# Fitting a nanobody to a surface of charges and hydrophobic patches

This site poses a problem of mixed chemistry. Its helices display acidic and basic side chains right beside hydrophobic ones, and an adjoining loop exposes backbone groups. A binder has to cover the nonpolar patches while finding partners for the polar groups it shields from water.

The target is a DUF3572 family protein from Devosiaceae, possibly just one domain of it: MRRPMRVKLSLMCERNETLVLADAGIDYLASDPGELSLFLGATGYDVQGFRDALGSEELARAVLDYFASNEPVLLAMCANRGISVARFMGCWHANNRTM

The starting binder is a 115-residue nanobody: EVQLVESGGGLVQTGDSLRLSCAASGSLEDIFGMAWFRQAPGKQRELVARVYSNGRQFYADFAKVRFTISRDTAKQTVYLQMSSLRPEDTAVYYCAVHLLFETYWGQGTQVTVSS

This is the structural model for those sequences.
């Protein structure tokens, strides 16, 4: 007898998980002037806009997109912050699958 | 230059509450955020809670229900109210003050929760 297959219903990364991963990325960016400058250039934020957006879901998604699109930086941040690359990319993929 | 002094740690029993304090002094004009981190023996330092300069707060999943971060701007002090403490909360708790590109750390305060 074969066991029934469970269908996973969630196709999205949980909101708090997105915020948790983004916070680690923000902390990394805030400690590295060169990388922060590149992030601001890529996203169109200026410094004040970045400060105003801290903790928002909009910024959190932008941060995840930045790291997901920049593998060497993602690997460095994940190693620095003790985050599994698979965990990060899994959340990013879940958030970007739902178009 | 910024100096941080943590206090409020100690030995408590499961179910107890503690309030940690972190008094900051020095050049604090461009604070980006203030946070509490913790580190248990043999583990990496992990964020507990953060309050950004814009007032938004953020909590790790394990802290979301049981812990509250707050800031008294007049006293330049950040607090962590911990309730319903469990043995797994045993760690050294560190205060951090983030300026852009600089992070200042306190020396840490030990919290030990016995069963």
């Amino acid at each position: 007898m074969r066991r029934p297959m469970r269908v996973k219903l969630s196709l999205m990364c949980e909101r708090n998980e997105t915020l948790v991963l983004a916070d680690a990325g923000i902390d990394y960016l805030a400690s590295d002037p060169g990388e922060l400058s590149l992030f601001l250039g890529a996203t169109g934020y200026d410094v004040q806009g970045f400060r105003d957006a801290l903790g928002s879901e909009e910024l959190a998604r932008a941060v995840l997109d930045y790291f997901a699109s920049n593998e060497p930086v993602l690997l460095a941040m994940c190693a620095n912050r003790g985050i599994s690359v698979a965990r990060f990319m899994g959340c990013w993929h879940a958030n970007n699958r739902t178009m | 230059e910024v100096q941080l002094v943590e206090s409020g740690g100690g030995l408590v029993q499961t179910g107890d509450s503690l309030r940690l304090s972190c008094a900051a002094s020095g050049s604090l004009e461009d604070i980006f955020g203030m946070a509490w981190f913790r580190q248990a023996p043999g583990k990496q330092r992990e964020l507990v809670a953060r309050v950004y300069s814009n007032g938004r707060q953020f909590y790790a999943d394990f802290a979301k229900v049981r812990f509250t971060i707050s800031r008294d701007t007049a006293k330049q002090t950040v607090y962590l109210q911990m309730s319903s403490l469990r043995p797994e909360d045993t760690a050294v708790y560190y205060c951090a003050v983030h300026l852009l590109f600089e992070t200042y750390w306190g020396q840490g305060t030990q919290v030990t929760v016995s069963s």

All structures and outcomes here are computed, with each effect resting on a model's rating of the predicted interface and none on measurement. Numbering runs sequentially along each chain and follows no antibody scheme. Every candidate is made from the best design so far and compared with it.

At the start, the binder's CDR1 lies against target Arg51 and nearby hydrophobic residues. CDR2 spans target Asp23 and the loop from Leu54 to Ser56, while CDR3 rests on target Ala30, Pro33 and Leu36.

## CDR3 and CDR2 against the helices

What happens when F101V puts a smaller side chain in CDR3? The candidate is predicted to bind worse and is set aside. Binder Phe101 shares a backbone hydrogen bond with target Ala30 and packs against Ala30, Asp32, Pro33 and Leu36. With valine, the model cannot place the binder reliably, which suggests that this starting interface leans on the ring's broad coverage.

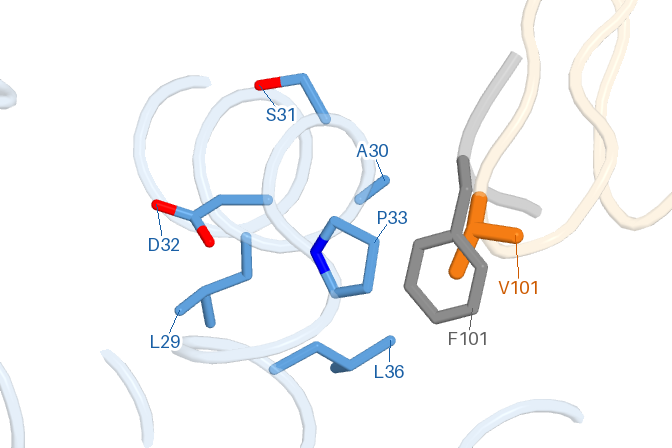
F101V near target Ala30, Pro33 and Leu36, with the old side chain gray, the new one orange and target residues blue. Dashes in these pictures mark polar contacts in a single prediction; the discussion ignores those that don't recur across predictions.

How does CDR2 respond to R50N with Y52W? Computed binding goes down sharply, and no dependable pose emerges. Binder Arg50 forms a salt bridge with target Asp23, while binder Tyr52 hydrogen-bonds to the same aspartate and lies against target Leu54 and Gly55. Asparagine lacks the charge and tryptophan the hydroxyl, so the pair may leave Asp23 poorly satisfied.

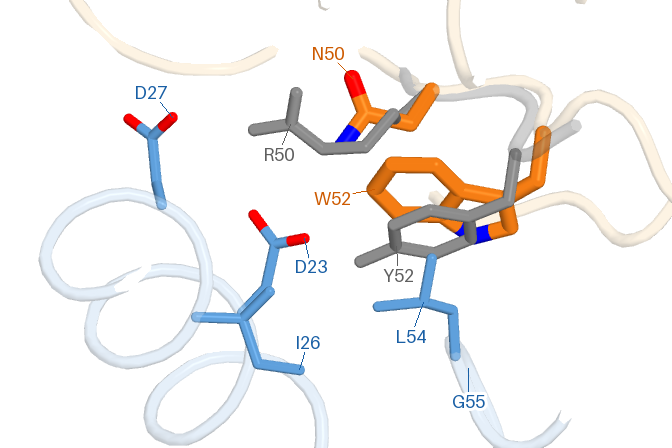
R50N and Y52W, laid onto the earlier pose, near target Asp23, Asp27, Leu54 and Gly55.

What does H98L do in CDR3? It yields a far better predicted binder and is carried forward. The histidine only grazes target Asp27, whereas leucine packs against both Asp27 and Ala30, probably fitting the helix surface more closely. Binder Gln44 and Leu47, in the framework, gain contact with target Gly82 and Asp23 respectively. Binder Leu100 loses target Ala30 and Leu36, and binder Phe101 also loses Leu36.

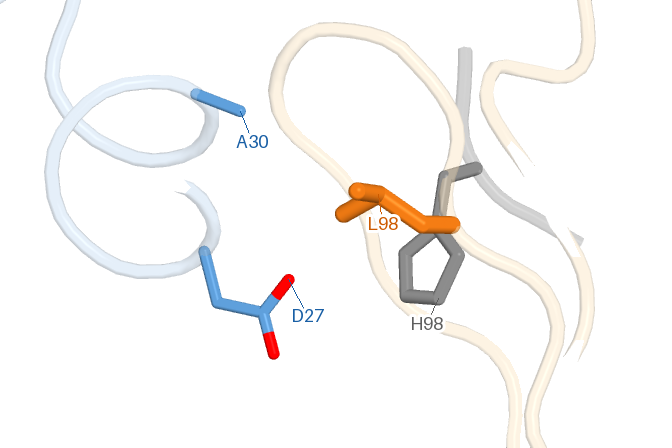
H98L beside target Asp27 and Ala30.

## Around the target's arginine and loop

Where does S53K, in CDR2, take the design? It is predicted to bind much worse. The serine just brushes target Arg51, and lysine finds no lasting partner. Binder Ile31 also loses its backbone hydrogen bond to Arg51, and binder Phe32 its contact with target Phe50. A positive charge near the arginine may disturb the seating of CDR1.

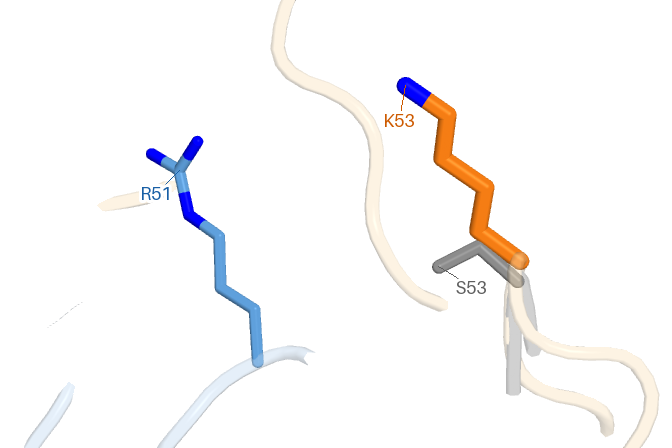
S53K near target Arg51.

What follows from trimming CDR1 with I31A and F32L? Computed binding goes up, and both mutations stay. Binder Ala31 gives up the backbone bond to target Arg51, and binder Leu32 keeps target Arg51 and Leu54 while letting go of Ala30 and Phe50. Elsewhere, binder Lys64 gains a salt bridge with target Glu14, and binder Leu100 and Phe101 pack on target Ala30. A slimmer CDR1 may let other parts settle, though neither mutation can be credited alone.

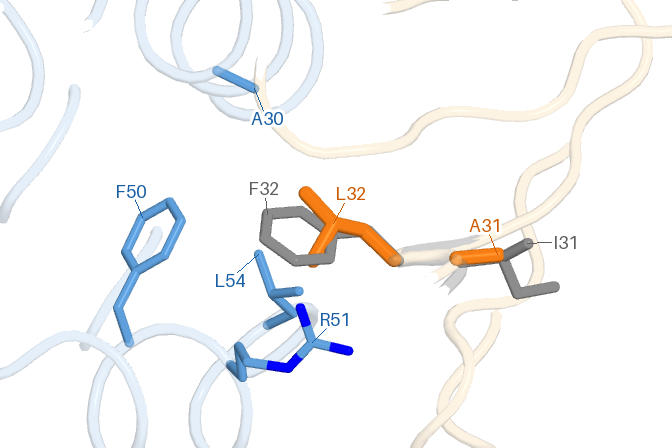
I31A and F32L with target Ala30, Phe50, Arg51 and Leu54.

How does a candidate with L32K in CDR1 and R56Y in CDR2 fare? It is a far poorer predicted binder, with no trustworthy pose. Lysine puts a positive charge where leucine meets target Arg51 and Leu54. Tyrosine replaces an arginine that hydrogen-bonds to the backbone of target Asp52 and Leu54 and rests on target Gly55 and Ser56. Charge repulsion, a misfitting ring or both could be responsible.

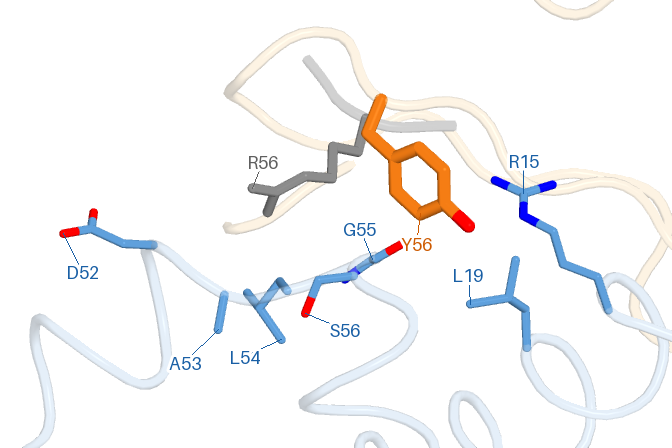
R56Y, laid onto the earlier pose, beside target Asp52, Leu54, Gly55 and Ser56.

## CDR3 and its neighbours

What comes of E102G and T103K in CDR3? This candidate is predicted to bind better and becomes the best design so far. Neither original residue holds a steady contact. Now glycine skims target Ala30, and lysine packs against target Asp27 and forms a salt bridge with it. Binder Ala31 regains the backbone bond to target Arg51, while binder Leu100 and Phe101 stop packing on target Ala30. Removing a negative charge and adding a positive one plausibly suits this acidic helix, but their shares are unknown.

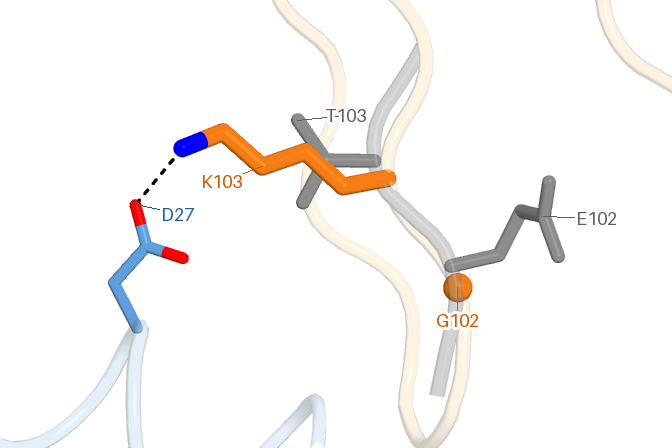
E102G and T103K near target Asp27.

What is the effect of L32N in CDR1 with G102L in CDR3? Computed binding falls steeply. Asparagine keeps leucine's contacts and adds a hydrogen bond to target Arg51, and binder Leu102 touches target Ala30 as lightly as glycine does. Binder Asp61 gains a hydrogen bond to target Asn16. However, binder Ala31 loses its bond to target Arg51, and binder Leu47 and Lys103 no longer pack on target Val20 and Asp27. The new bonds apparently do not repay the looser fit.

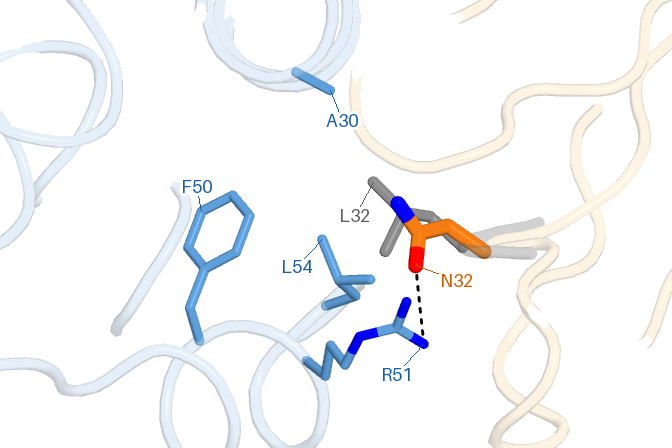
L32N with target Ala30, Phe50, Arg51 and Leu54.

What about R50K in CDR2 with F101S in CDR3? The pair makes a much poorer predicted binder. Lysine keeps the salt bridge to target Asp23 and adds one to Asp27, but serine holds none of phenylalanine's contacts with target Ala30, Pro33 and Leu36. Binder Leu47 and Lys103 again lose their packing on target Val20 and Asp27. Either mutation could be at fault, and the extra salt bridge is no guide to the outcome.

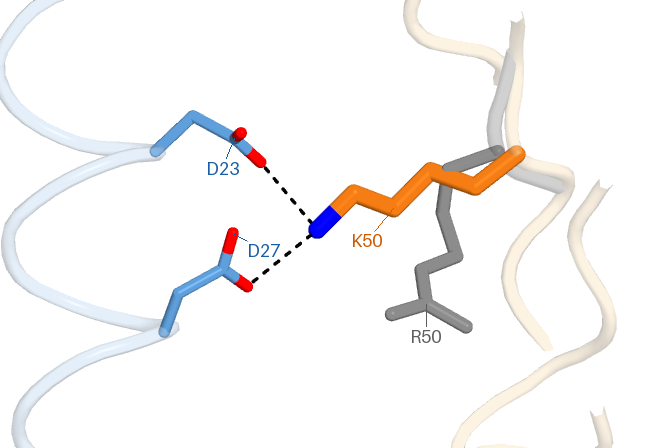
R50K beside target Asp23 and Asp27, with the old binder laid onto the new pose.

What does adding a hydroxyl through F101Y do? Computed binding is about the same, so phenylalanine stays. Tyrosine keeps the backbone bond to target Ala30 and the contact with Pro33 but loses Leu36, a contact that seems dispensable here.

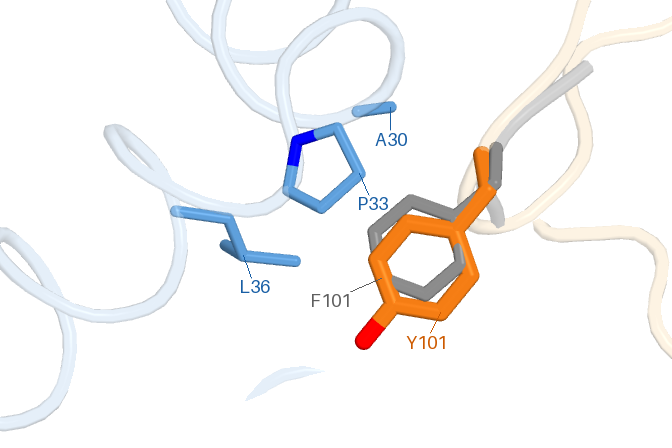
F101Y with target Ala30, Pro33 and Leu36.

## CDR2 and the acidic helix

How does the single CDR2 mutation Y52R turn out? The candidate is predicted to bind far worse, and its placement is uncertain. Arginine might seem a natural partner for target Asp23, but tyrosine both bonds to that residue and lays a flat ring against target Leu54 and Gly55. A flexible, charged chain, close to binder Arg50, probably cannot do both jobs.

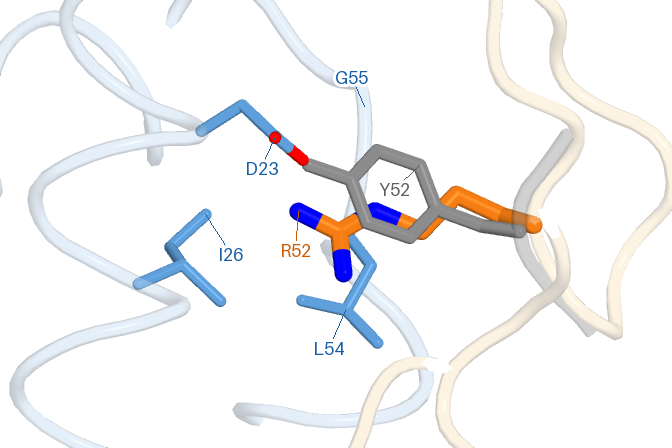
Y52R, laid onto the earlier pose, near target Asp23, Leu54 and Gly55.

What happens with Q57T in CDR2 and L98S in CDR3? Computed binding goes down a long way. Binder position 57 has no stable contact in either form. Serine trades leucine's packing on target Asp27 and Ala30 for a hydrogen bond to Asp27. Binder Arg50 and Asp61 gain contacts, but binder Leu47, Arg56 and Lys103 each lose packing. Given the gain from H98L, losing the leucine is the likelier cause.

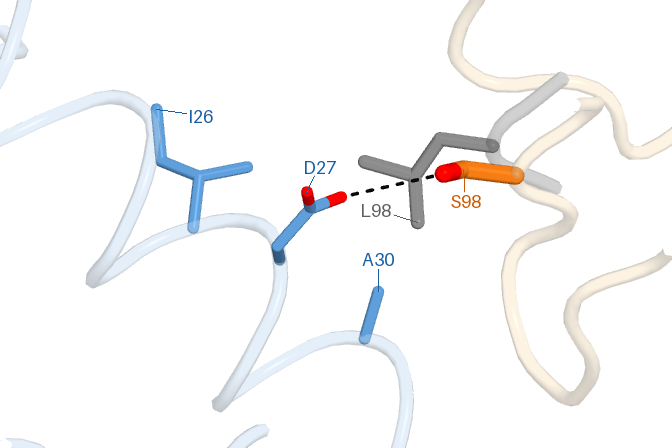
L98S with target Ile26, Asp27 and Ala30.

How do D30Y in CDR1 and R50N in CDR2 perform together? They give a poorer predicted binder. Binder position 30 stays at the fringe of target Arg51 with either residue, while asparagine reduces the salt bridge with target Asp23 to a neutral hydrogen bond. The weaker pairing is a reasonable explanation, although the tyrosine may contribute.

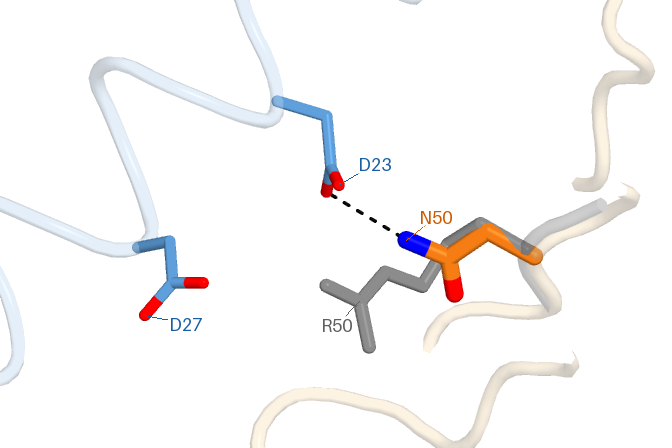
R50N near target Asp23 and Asp27.

## The CDR3 tip and the contacts along CDR2

What results when Y59D in CDR2 accompanies F101V? Computed binding hardly moves, and neither mutation is kept. Tyrosine only grazes target Asn16 and Val20, whereas binder Asp59 makes a backbone hydrogen bond to Asn16. Valine retains just a faint touch on target Ala30. Since F101V is harmful in the starting design, either Asp59 compensates or the improved interface depends less on the ring.

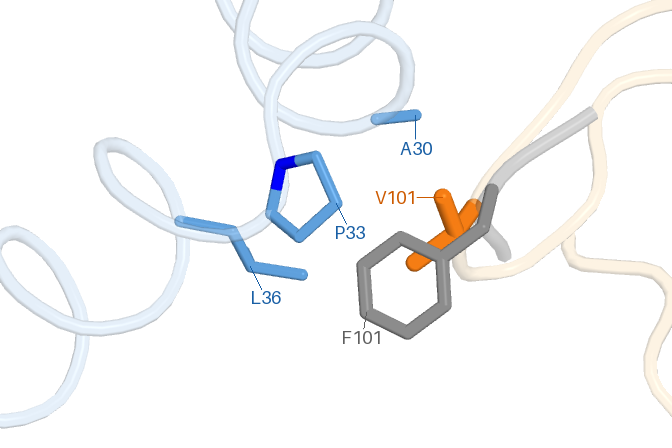
F101V with target Ala30, Pro33 and Leu36.

And if F101G removes that side chain altogether? The candidate is predicted to bind about as well, and the best design so far stands. Glycine loses the packing on target Pro33 and Leu36 but keeps the backbone bond to Ala30. This supports the idea that the ring has become optional.

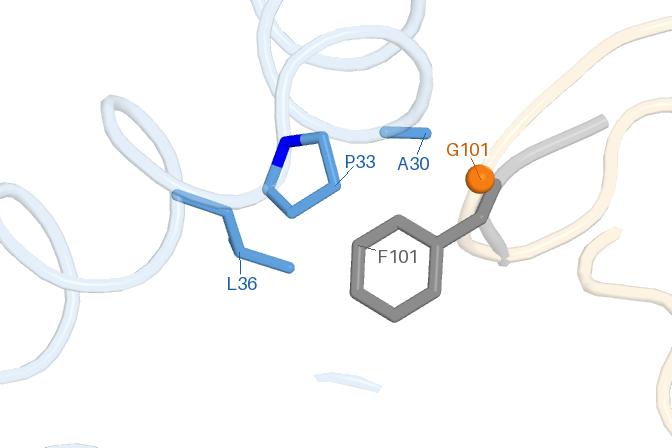
F101G beside target Ala30, Pro33 and Leu36.

What does N54D, a swap of amide for acid in CDR2, bring? It is a far poorer predicted binder, for which the model finds no convincing pose. Binder Asn54 hydrogen-bonds to the backbone of target Arg51, Asp52 and Leu54. Aspartate has nearly the same shape but cannot donate through its side chain, and its charge would probably be repelled by backbone carbonyls and target Asp52.

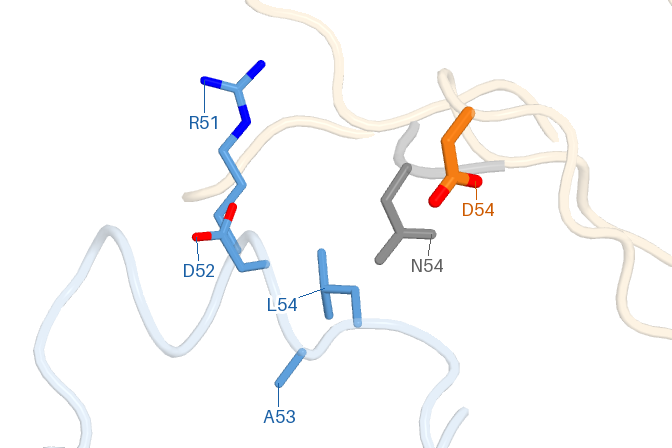
N54D with target Arg51, Asp52, Ala53 and Leu54.

Where do R56S in CDR2 and G102A in CDR3 lead? Computed binding stays roughly level, so neither is adopted. Serine keeps the bond to the backbone of target Leu54 and the contact with Gly55, but loses target Asp52 and Ser56. Alanine, like glycine, merely skims target Ala30. Binder Leu100 and Phe101 gain packing around target Ala30, while binder Ala31 loses its backbone bond. Arginine's full reach appears unnecessary in this combination.

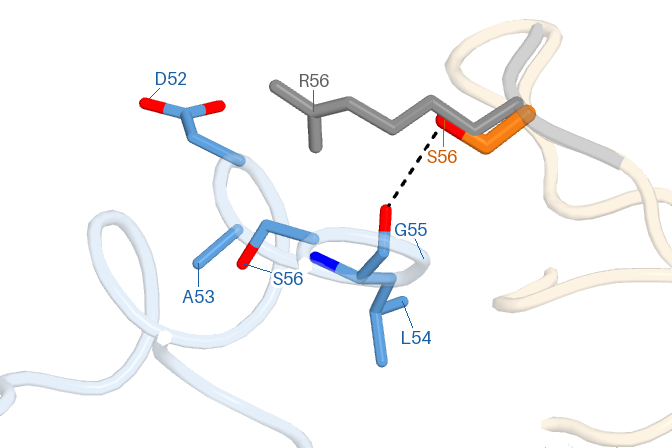
R56S along target Asp52, Leu54, Gly55 and Ser56.

How does the interface take A31S in CDR1 with F101L in CDR3? The candidate is a comparable predicted binder and is not carried forward. Serine preserves the backbone bond to target Arg51. Leucine still packs on target Pro33 but loses Leu36 and the bond to Ala30, so even that bond seems expendable.

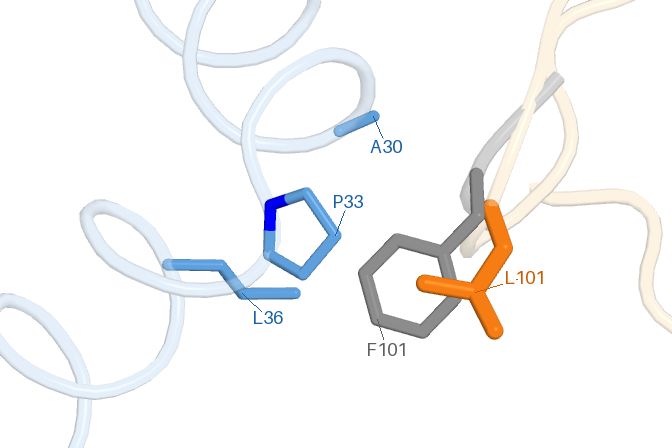
F101L with target Ala30, Pro33 and Leu36.

What do A31K in CDR1 and Y59S in CDR2 change? Computed binding is essentially unchanged, and the best design so far remains. Lysine keeps the backbone bond to target Arg51, and serine replaces tyrosine's glancing contacts with a backbone bond to target Asn16. Binder Lys103 loses its packing on target Asp27. Both mutated positions bond through the main chain, which may explain their tolerance.

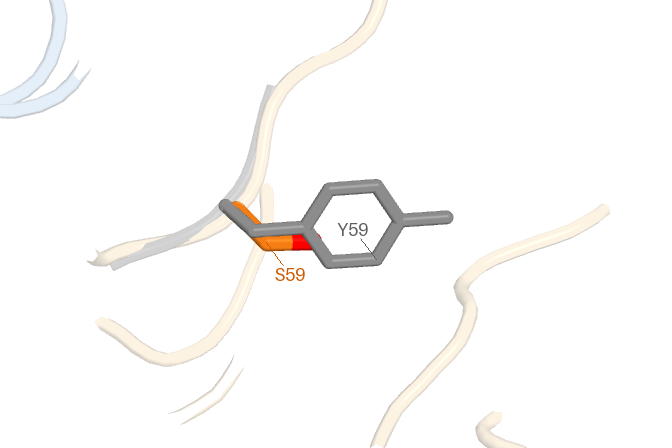
Y59S, with no target residue close enough to be drawn.

## The whole interface

The best design overall carries I31A, F32L, H98L, E102G and T103K. Its interface is modelled with confidence, and it is predicted to bind far better than the starting nanobody.

Its sequence is: EVQLVESGGGLVQTGDSLRLSCAASGSLEDALGMAWFRQAPGKQRELVARVYSNGRQFYADFAKVRFTISRDTAKQTVYLQMSSLRPEDTAVYYCAVLLLFGKYWGQGTQVTVSS

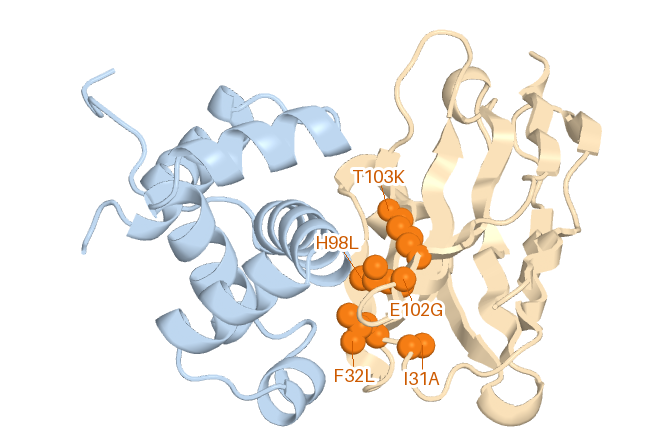
The final complex, with the target pale blue, the binder pale orange and side chains that differ from the start as orange spheres.

## What this target wants from a binder

The predictions favor a CDR2 that matches target Asp23 and the neighbouring loop. That means a positive charge at binder position 50, where arginine is best supported, tyrosine at 52, and a neutral hydrogen-bond donor, asparagine, at 54. Binder Phe58 and Leu47 supply hydrophobic cover around target Val20, though neither is varied here.

In CDR3, the predictions favor leucine at 98 against target Asp27 and Ala30, with a small residue at 102 and lysine at 103 pairing with Asp27. In CDR1, they favor leucine at 32 against target Arg51 and Leu54, introduced together with alanine at 31. Binder positions 31 and 59 look permissive, 56 can take serine alongside Ala102, and 101 accepts several side chains once the rest of the interface has improved.

The predictions argue against arginine at binder position 52, lysine at 53 and aspartate at 54. Polar replacements for binder Leu32 or Leu98 also look risky, although they appear only in paired mutations. Above all, avoid trading close packing for an extra hydrogen bond or salt bridge, since several candidates that gain one are predicted to bind much worse.